The target is an EthD domain-containing protein from Sphingomonadales, and the sequence shown may be just one domain of it. The binding site is mostly helical, running from Q65 to A85 in the target, with V92 and L94 contributed by a strand and S74 and K89 by loops.

Target sequence: MTIKLMAIYATPDDTAAFEQHYETVHTPLVEKIPGLASLKITRSRQRLMGDRDIYLVAEMAFRDQATFDRAMASDENNAAGRDLANFAKGKVTLLIAED

Starting binder, a helical miniprotein of 78 residues: SFSLQIAELKSLKEKFTDGEDKKNVQEAIDYLEQGKAYPAIQKLMEVVKANPSDDPVVIAVKGIANTVDVLAHLYGNV

This is the structural model for those sequences.
């Protein structure tokens, strides 16, 4: 069972600043998380219907629960999580998913 | 809100046999119910420090402490 940490971002107030910080600061922090199997970044292209504002979805996959628990306990994950306040304050939803 | 973290800590508390560890987990729960993230984190880290770092229950507690820290950082800066 794959466990996923998902970050769902609403449209930023300043998309250029968001993208620069995301690429140059945030993504490198995420890539240090122990046990991370994959990072998949999907940007919304066009809203067809609904009222939820979704700009970008990041999916961080872990191979099993034990690997996920160690990642959640890591300093690297804490650093990546704390960095959210630097560019996504009020704009991010975090959830845990599985497939 | 910390409702998910509180529920998880209540479950994990029952896996501890040491009275001081149980007390620290309960105090963290009480602080989270008051919305006091950093005192709660301090109590959880006492549990983490007092136990083997490779114990799955302790790893789970540390993960919750980290999550509370991230949530407090995001909410405290809104």
């Amino acid at each position: 069972m794959t466990i996923k940490l998902m970050a769902i971002y609403a449209t930023p107030d300043d998309t250029a600043a968001f993208e620069q910080h995301y690429e140059t600061v945030h993504t490198p922090l995420v890539e240090k998380i122990p046990g991370l199997a994959s990072l998949k970044i999907t940007r919304s292209r066009q809203r067809l219907m609904g009222d939820r504002d979704i700009y970008l979805v990041a999916e961080m996959a872990f191979r099993d629960q034990a690997t996920f628990d160690r990642a959640m306990a890591s300093d690297e994950n804490n650093a990546a999580g704390r960095d959210l306040a630097n560019f996504a304050k009020g704009k991010v939803t975090l959830l845990i998913a599985e497939d | 809100s910390f409702s998910l973290q509180i529920a998880e800590l209540k479950s994990l508390k029952e896996k501890f046999t040491d009275g001081e560890d149980k007390k620290n987990v309960q105090e963290a729960i009480d602080y989270l119910e008051q919305g006091k993230a950093y005192p709660a984190i301090q109590k959880l880290m006492e549990v983490v420090k007092a136990n083997p770092s490779d114990d799955p229950v302790v790893i789970a507690v540390k993960g919750i402490a980290n999550t509370v820290d991230v949530l407090a950082h995001l909410y405290g800066n809104v």

All structures and binding effects described here are computational predictions, with no experimental measurements behind them.

The binder meets the target with its fourth helix. At one end, binder I59 rests against target D69 and R70, and binder K62 against target A73. In the middle, binder N66 hydrogen bonds to the target backbone, while binder D69 hydrogen bonds to target N78 and forms a salt bridge with R82. Further along, binder V70 lies on target G81, binder H73 on target R82, and binder L74 on target L84, A85 and V92.

All mutations are in the binder. Each variant is built on and compared with the working design, meaning the best one so far.

What does I64V do? The calculation finds essentially no change, and the working design stays as it is. Position 64 is on the binding helix, but neither isoleucine nor valine keeps in contact with the target, which probably explains why losing a methyl group matters so little.

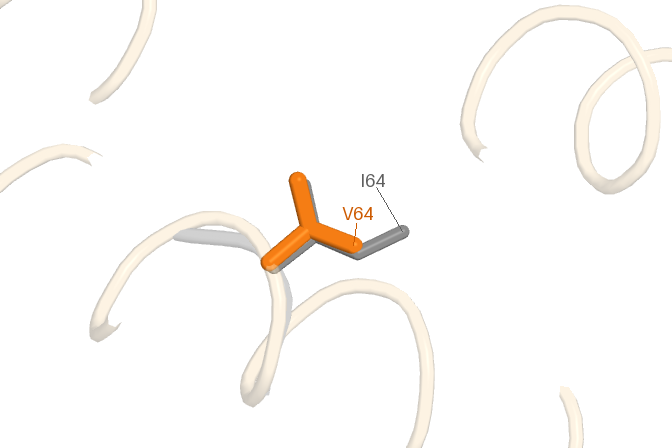
Binder mutation I64V, with no target residue near enough to draw; in the close-ups, old side chains are gray, new ones orange and target residues blue. The close-ups each come from a single predicted structure, whose polar contacts are dashed; the text goes by what most predictions agree on, which may be fewer bonds.

How does L74K/V78L fare? It brings a large predicted loss and is set aside. Binder L74 normally sits on the nonpolar patch of target L84, A85 and V92, whereas binder V78, in the tail, has no lasting contact. The variant cannot be placed reliably, so its contacts are unknown. A charged lysine on that patch is the likelier cause, though the two mutations are not tested apart.

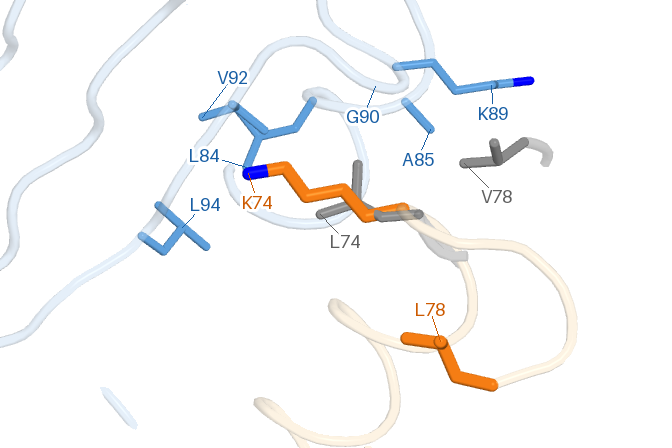
L74K/V78L, laid onto the earlier design's pose, with target L84, A85, K89, G90, V92 and L94.

What happens with G63W? The variant is neither favored nor disfavored, and glycine stays. Where glycine only grazes target M72 and A73, tryptophan lies against both and also reaches target F68, D69 and I96. There is evidently room for a large ring on this mostly hydrophobic surface, but the contacts do not explain why filling it brings no predicted gain.

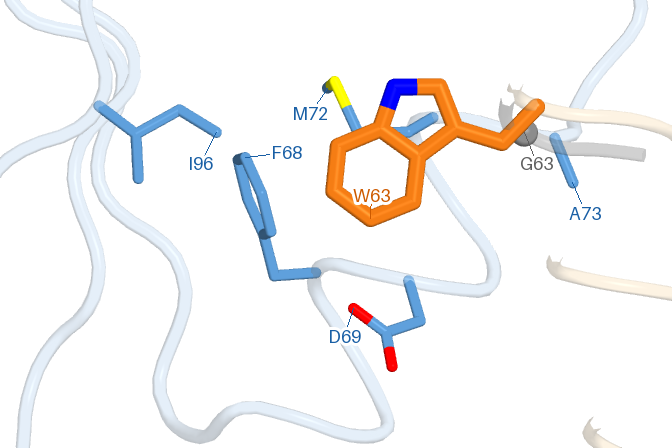
G63W beside target F68, D69, M72, A73 and I96.

What is the effect of N66Q? The modelled interface deteriorates sharply, so asparagine is kept. Binder N66 hydrogen bonds to the backbone of target M72, A73 and S74 and leans on N78. Glutamine still touches target A73 and N78, but the hydrogen bonds are gone. It carries the same amide on a side chain one carbon longer, which suggests that exact reach matters when the partners are backbone atoms with little freedom to move.

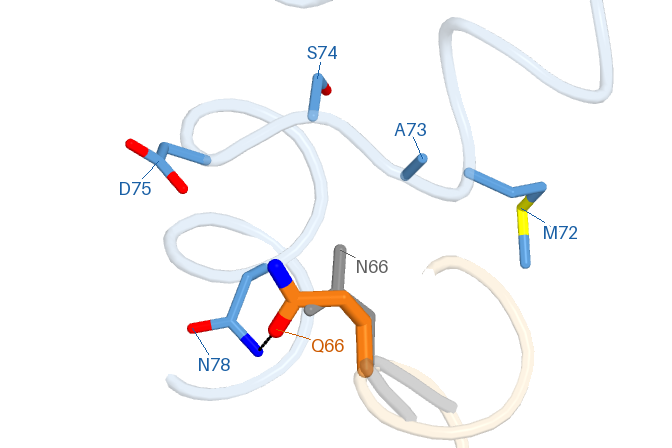
N66Q with target M72, A73, S74, D75 and N78.

How does the calculation treat I59M/D69N? It strongly disfavors the pair, which is dropped. In the working design, binder I59 rests on target D69 and R70, and binder D69 bonds with target N78 and R82. No dependable pose emerges for the variant. Asparagine lacks the charge for a salt bridge to R82, and methionine is more flexible than isoleucine, so either mutation could contribute.

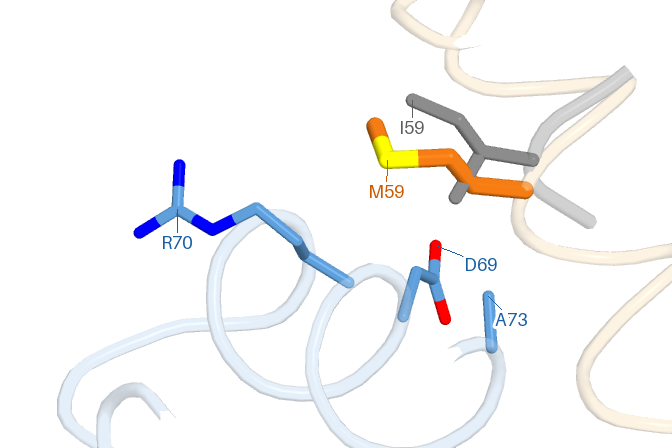
I59M near target D69, R70 and A73.

What comes of G63L/H73F/N77I? The result is a large predicted loss, and the working design is unchanged. Beforehand, binder G63 skims target M72 and A73, binder H73 lies against target R82, and binder N77 has no regular partner. All three become hydrophobic, and the variant's position on the target is too uncertain to read. Phenylalanine may suit the charged R82 less well than the polar histidine does, but no single mutation can be blamed.

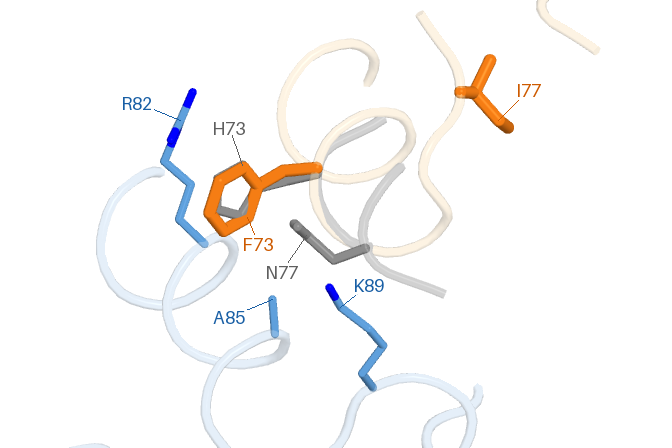
H73F and N77I with target R82, A85 and K89.

Where does I59D/V70L lead? This variant is heavily disfavored and goes no further. It too lacks a trustworthy pose, so only the old contacts offer clues. Aspartate at binder position 59 would put a negative charge near target D69. Binder V70 lies over target G81, where the absence of a side chain lets the helices come close, and a longer leucine might push them apart.

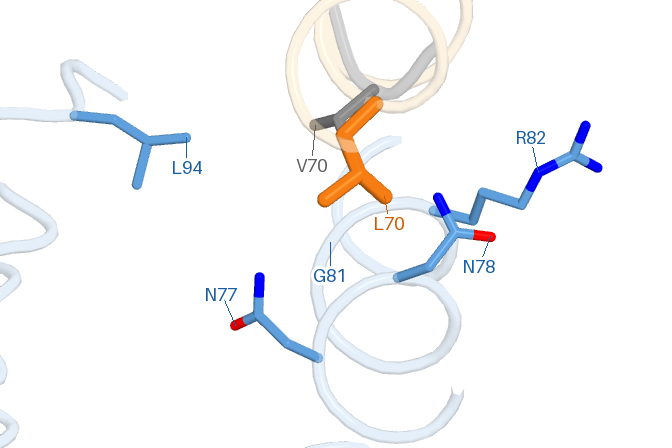
V70L, laid onto the earlier design's pose, with target N77, N78, G81, R82 and L94.

What about L4N/G35E? The pair gives a predicted gain and becomes the working design. Binder position 4 is in the first helix and position 35 in a loop, and neither has a persistent target contact before or after. Both now carry polar side chains, which might affect the binder's own fold or surface, but the contacts do not account for the gain.

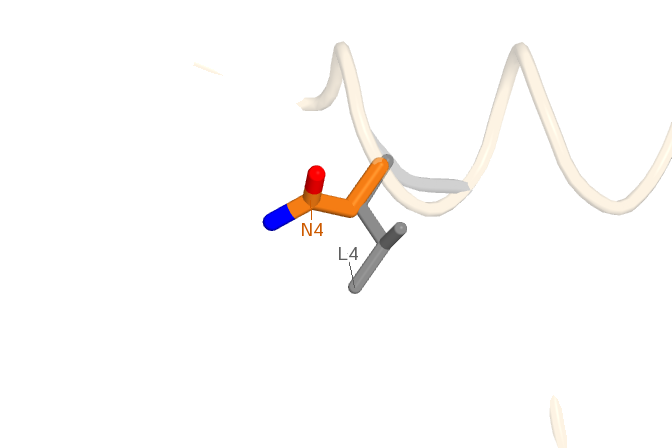
L4N, with no target residue close enough to be shown.

How does N66S/H73G/N77Y compare? The modelled interface deteriorates badly, and the mutations are discarded. Serine at binder position 66 hydrogen bonds to target N78 but loses the bonds to the target backbone, probably because it is too short. Glycine at 73 gives up the contact with target R82, only brushes A85 and K89, and tends to weaken a helix. Tyrosine at 77 loses the contact that asparagine makes with target K89 in the current working design. The shares of these losses cannot be separated.

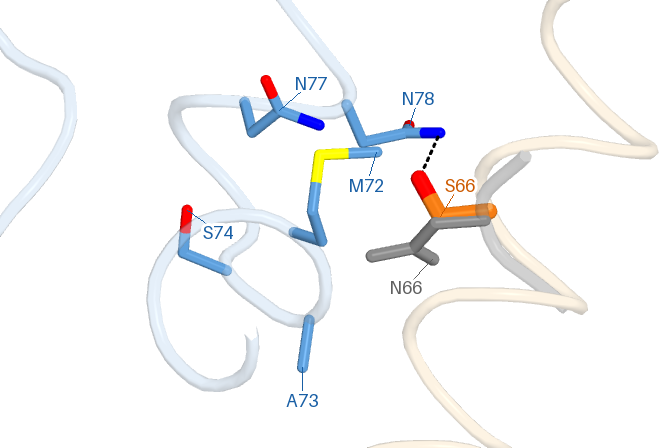
N66S among target M72, A73, S74, N77 and N78.

What does G63Y/H73Y/N77T change? It produces a large predicted loss and is not kept. Binder Y63 settles on target F68, M72 and A73, binder Y73 touches target A85 as well as R82, and binder K62 gains a salt bridge with target D75. However, binder T77 does not hold the contact with target K89, and binder L74 parts from target V92. The two rings may shift the helix enough to loosen its far end, outweighing the added contacts.

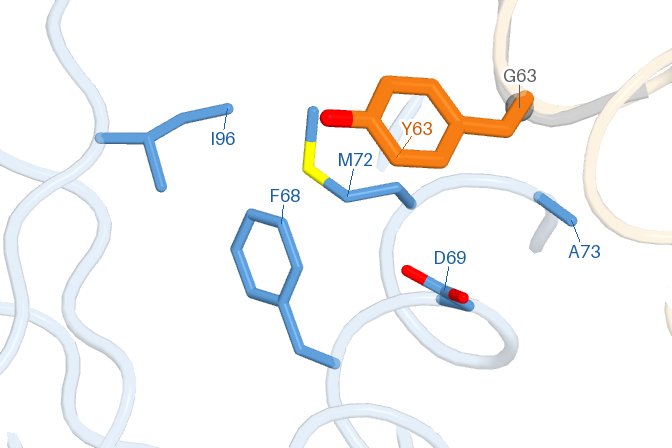
G63Y with target F68, D69, M72, A73 and I96.

Does V78I make a difference? The prediction is about level, so valine remains. At the binder's very end, valine only just reaches target K89, and isoleucine has no consistent contact at all. This position seems too peripheral for an extra methyl group to matter.

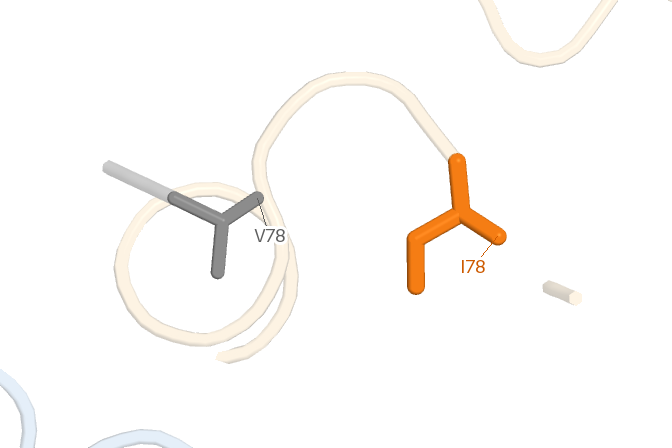
V78I, with the old binder laid onto the new pose and no target residue near enough to draw.

What follows from D69Q/H73W/N77Y? The calculation disfavors it by a wide margin, and it is left behind. Glutamine at binder position 69 loses the salt bridge to target R82 and the hydrogen bond to target N78, which it now hardly touches. Binder W73 spreads over target N78, G81 and R82, while binder Y77 loses touch with target K89. Broader aromatic contact apparently does not make up for the lost polar bonds, although the tryptophan could itself be part of the problem.

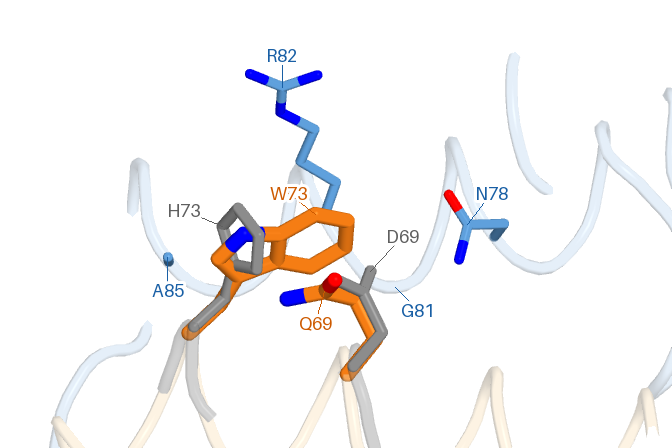
H73W and D69Q with target N78, G81, R82 and A85.

How does A60K turn out? The modelled interface improves, and this variant takes over as the working design. Alanine at binder position 60 has no stable contact, whereas lysine reaches target D69, lies against it and forms a salt bridge. Since this is the only mutation, the gain belongs to it, most plausibly because a long, positive side chain pairs with an acid at the edge of the site.

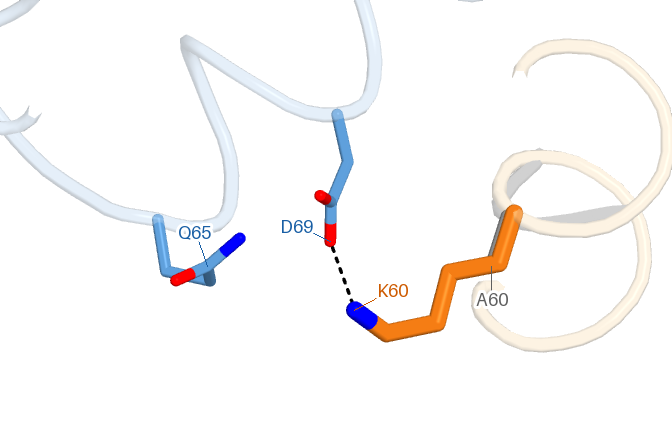
A60K with target Q65 and D69.

What does N24L/N77D bring? There is no appreciable predicted gain or loss, and the pair is not adopted. Binder position 24, in the second helix, stays clear of the target with either residue. Binder N77 has no steady partner in the present working design, and aspartate only grazes target K89. The charges are complementary, but no salt bridge forms, perhaps because the tail is mobile.

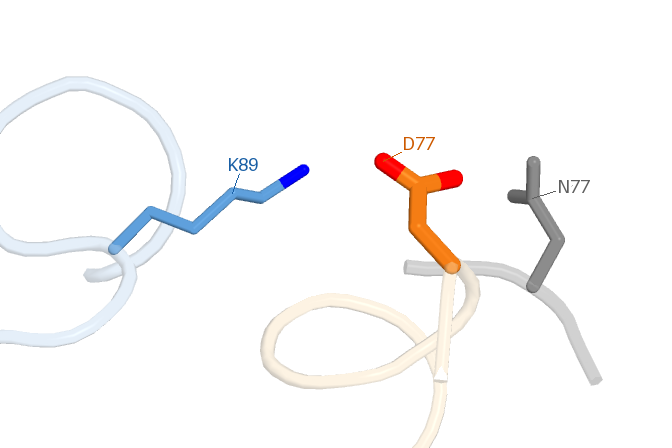
N77D near target K89, with the old binder laid onto the new pose.

What is the outcome of I59V/N66D/L74I? A steep predicted loss leaves the working design in place. Binder V59 keeps target D69 but loses R70. Binder D66 still touches target N78 but makes none of the backbone hydrogen bonds, consistent with aspartate lacking the amide group that lets asparagine donate them. Binder I74 keeps target L84 and V92, loses A85 and adds a backbone hydrogen bond to G90. Elsewhere, binder H73 gains a hydrogen bond to target R82, and binder D69 loses its bond to target N78. Position 66 is a strong suspect, given N66Q, but is not isolated here.

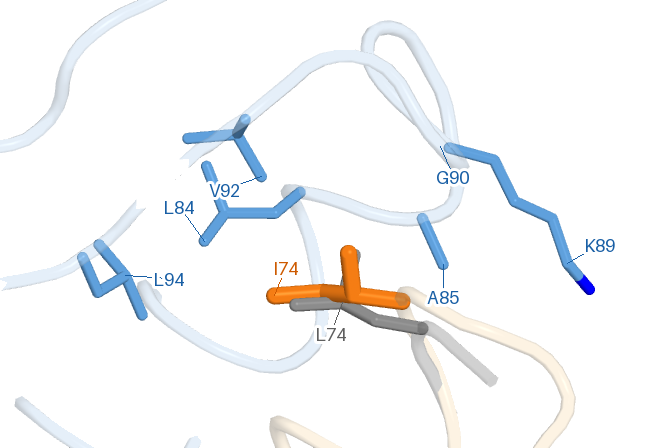
L74I with target L84, A85, K89, G90, V92 and L94.

And E33S/Y38E/N77L? The calculation favors it, making it the new working design. These binder positions lie in the second helix, the third helix and the tail, and none has a sustained target contact before or after. The interface contacts therefore offer no explanation, and the credit cannot be assigned to any one mutation.

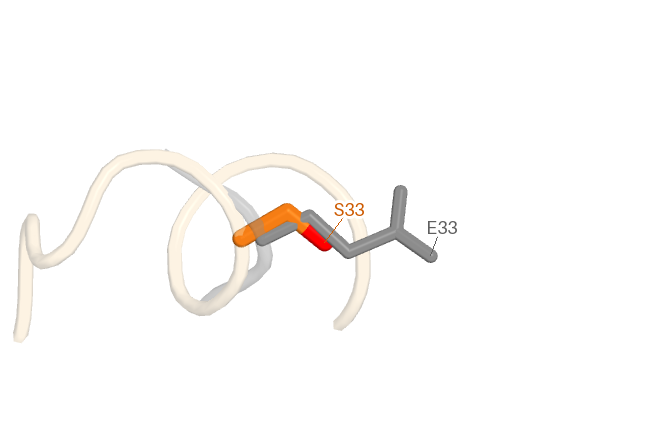
E33S, with no target residue within drawing range.

What happens with E35G/I64A? The modelled interface is about as good as before, and the working design stands. Neither binder position engages the target with its old or new residue. Restoring glycine at 35 has no evident cost, which hints that L4N mattered more in the earlier pair, although the accompanying I64A and the other intervening mutations leave this uncertain.

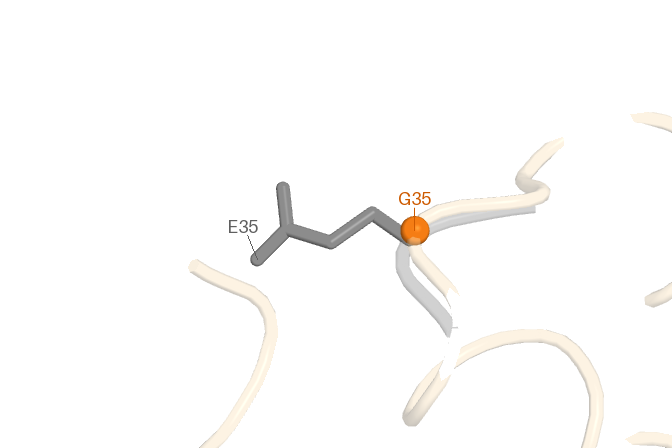
E35G, with no target residue close enough to appear.

The best design overall carries L4N/E33S/G35E/Y38E/A60K/N77L. It shows a large predicted gain over the start, and its interface is modelled with confidence. The original contacts are all present, joined by the salt bridge from binder K60 to target D69.

Final sequence: SFSNQIAELKSLKEKFTDGEDKKNVQEAIDYLSQEKAEPAIQKLMEVVKANPSDDPVVIKVKGIANTVDVLAHLYGLV

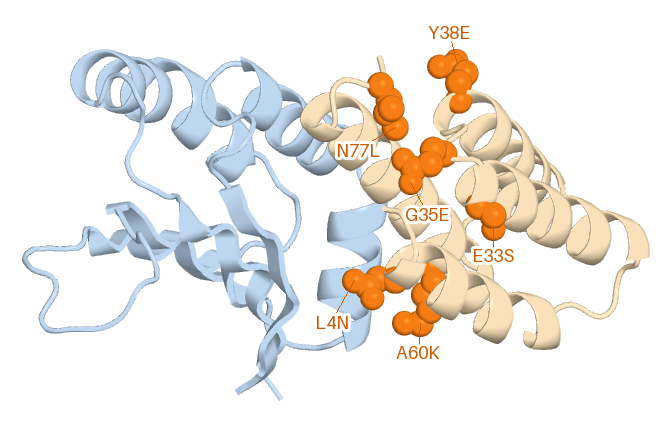
The whole final complex, with the target pale blue, the binder pale orange and the side chains that differ from the start as orange spheres.

For this target, the predictions favor a helix with precisely fitted polar residues at its center. The clearest preference is asparagine at binder position 66, bonding to the backbone of target M72, A73 and S74. A lysine at binder position 60, facing target D69, is also favored on its own, while binder K62 stays against target A73.

The other preferences rest on combined mutations and are less certain. They are aspartate at binder position 69 for target N78 and R82, histidine at 73 against R82, isoleucine at 59 against D69 and R70, a compact valine at 70 over G81, and leucine at 74 on the patch of L84, A85 and V92.

The calculations argue against changing the length or amide chemistry of binder N66, and against variants that neutralize binder D69, replace H73 or put a charge at 59 or 74. Extra bulk at binder position 63 adds contacts without a predicted gain. Mutations away from the interface can be favored too, for reasons the contacts do not reveal.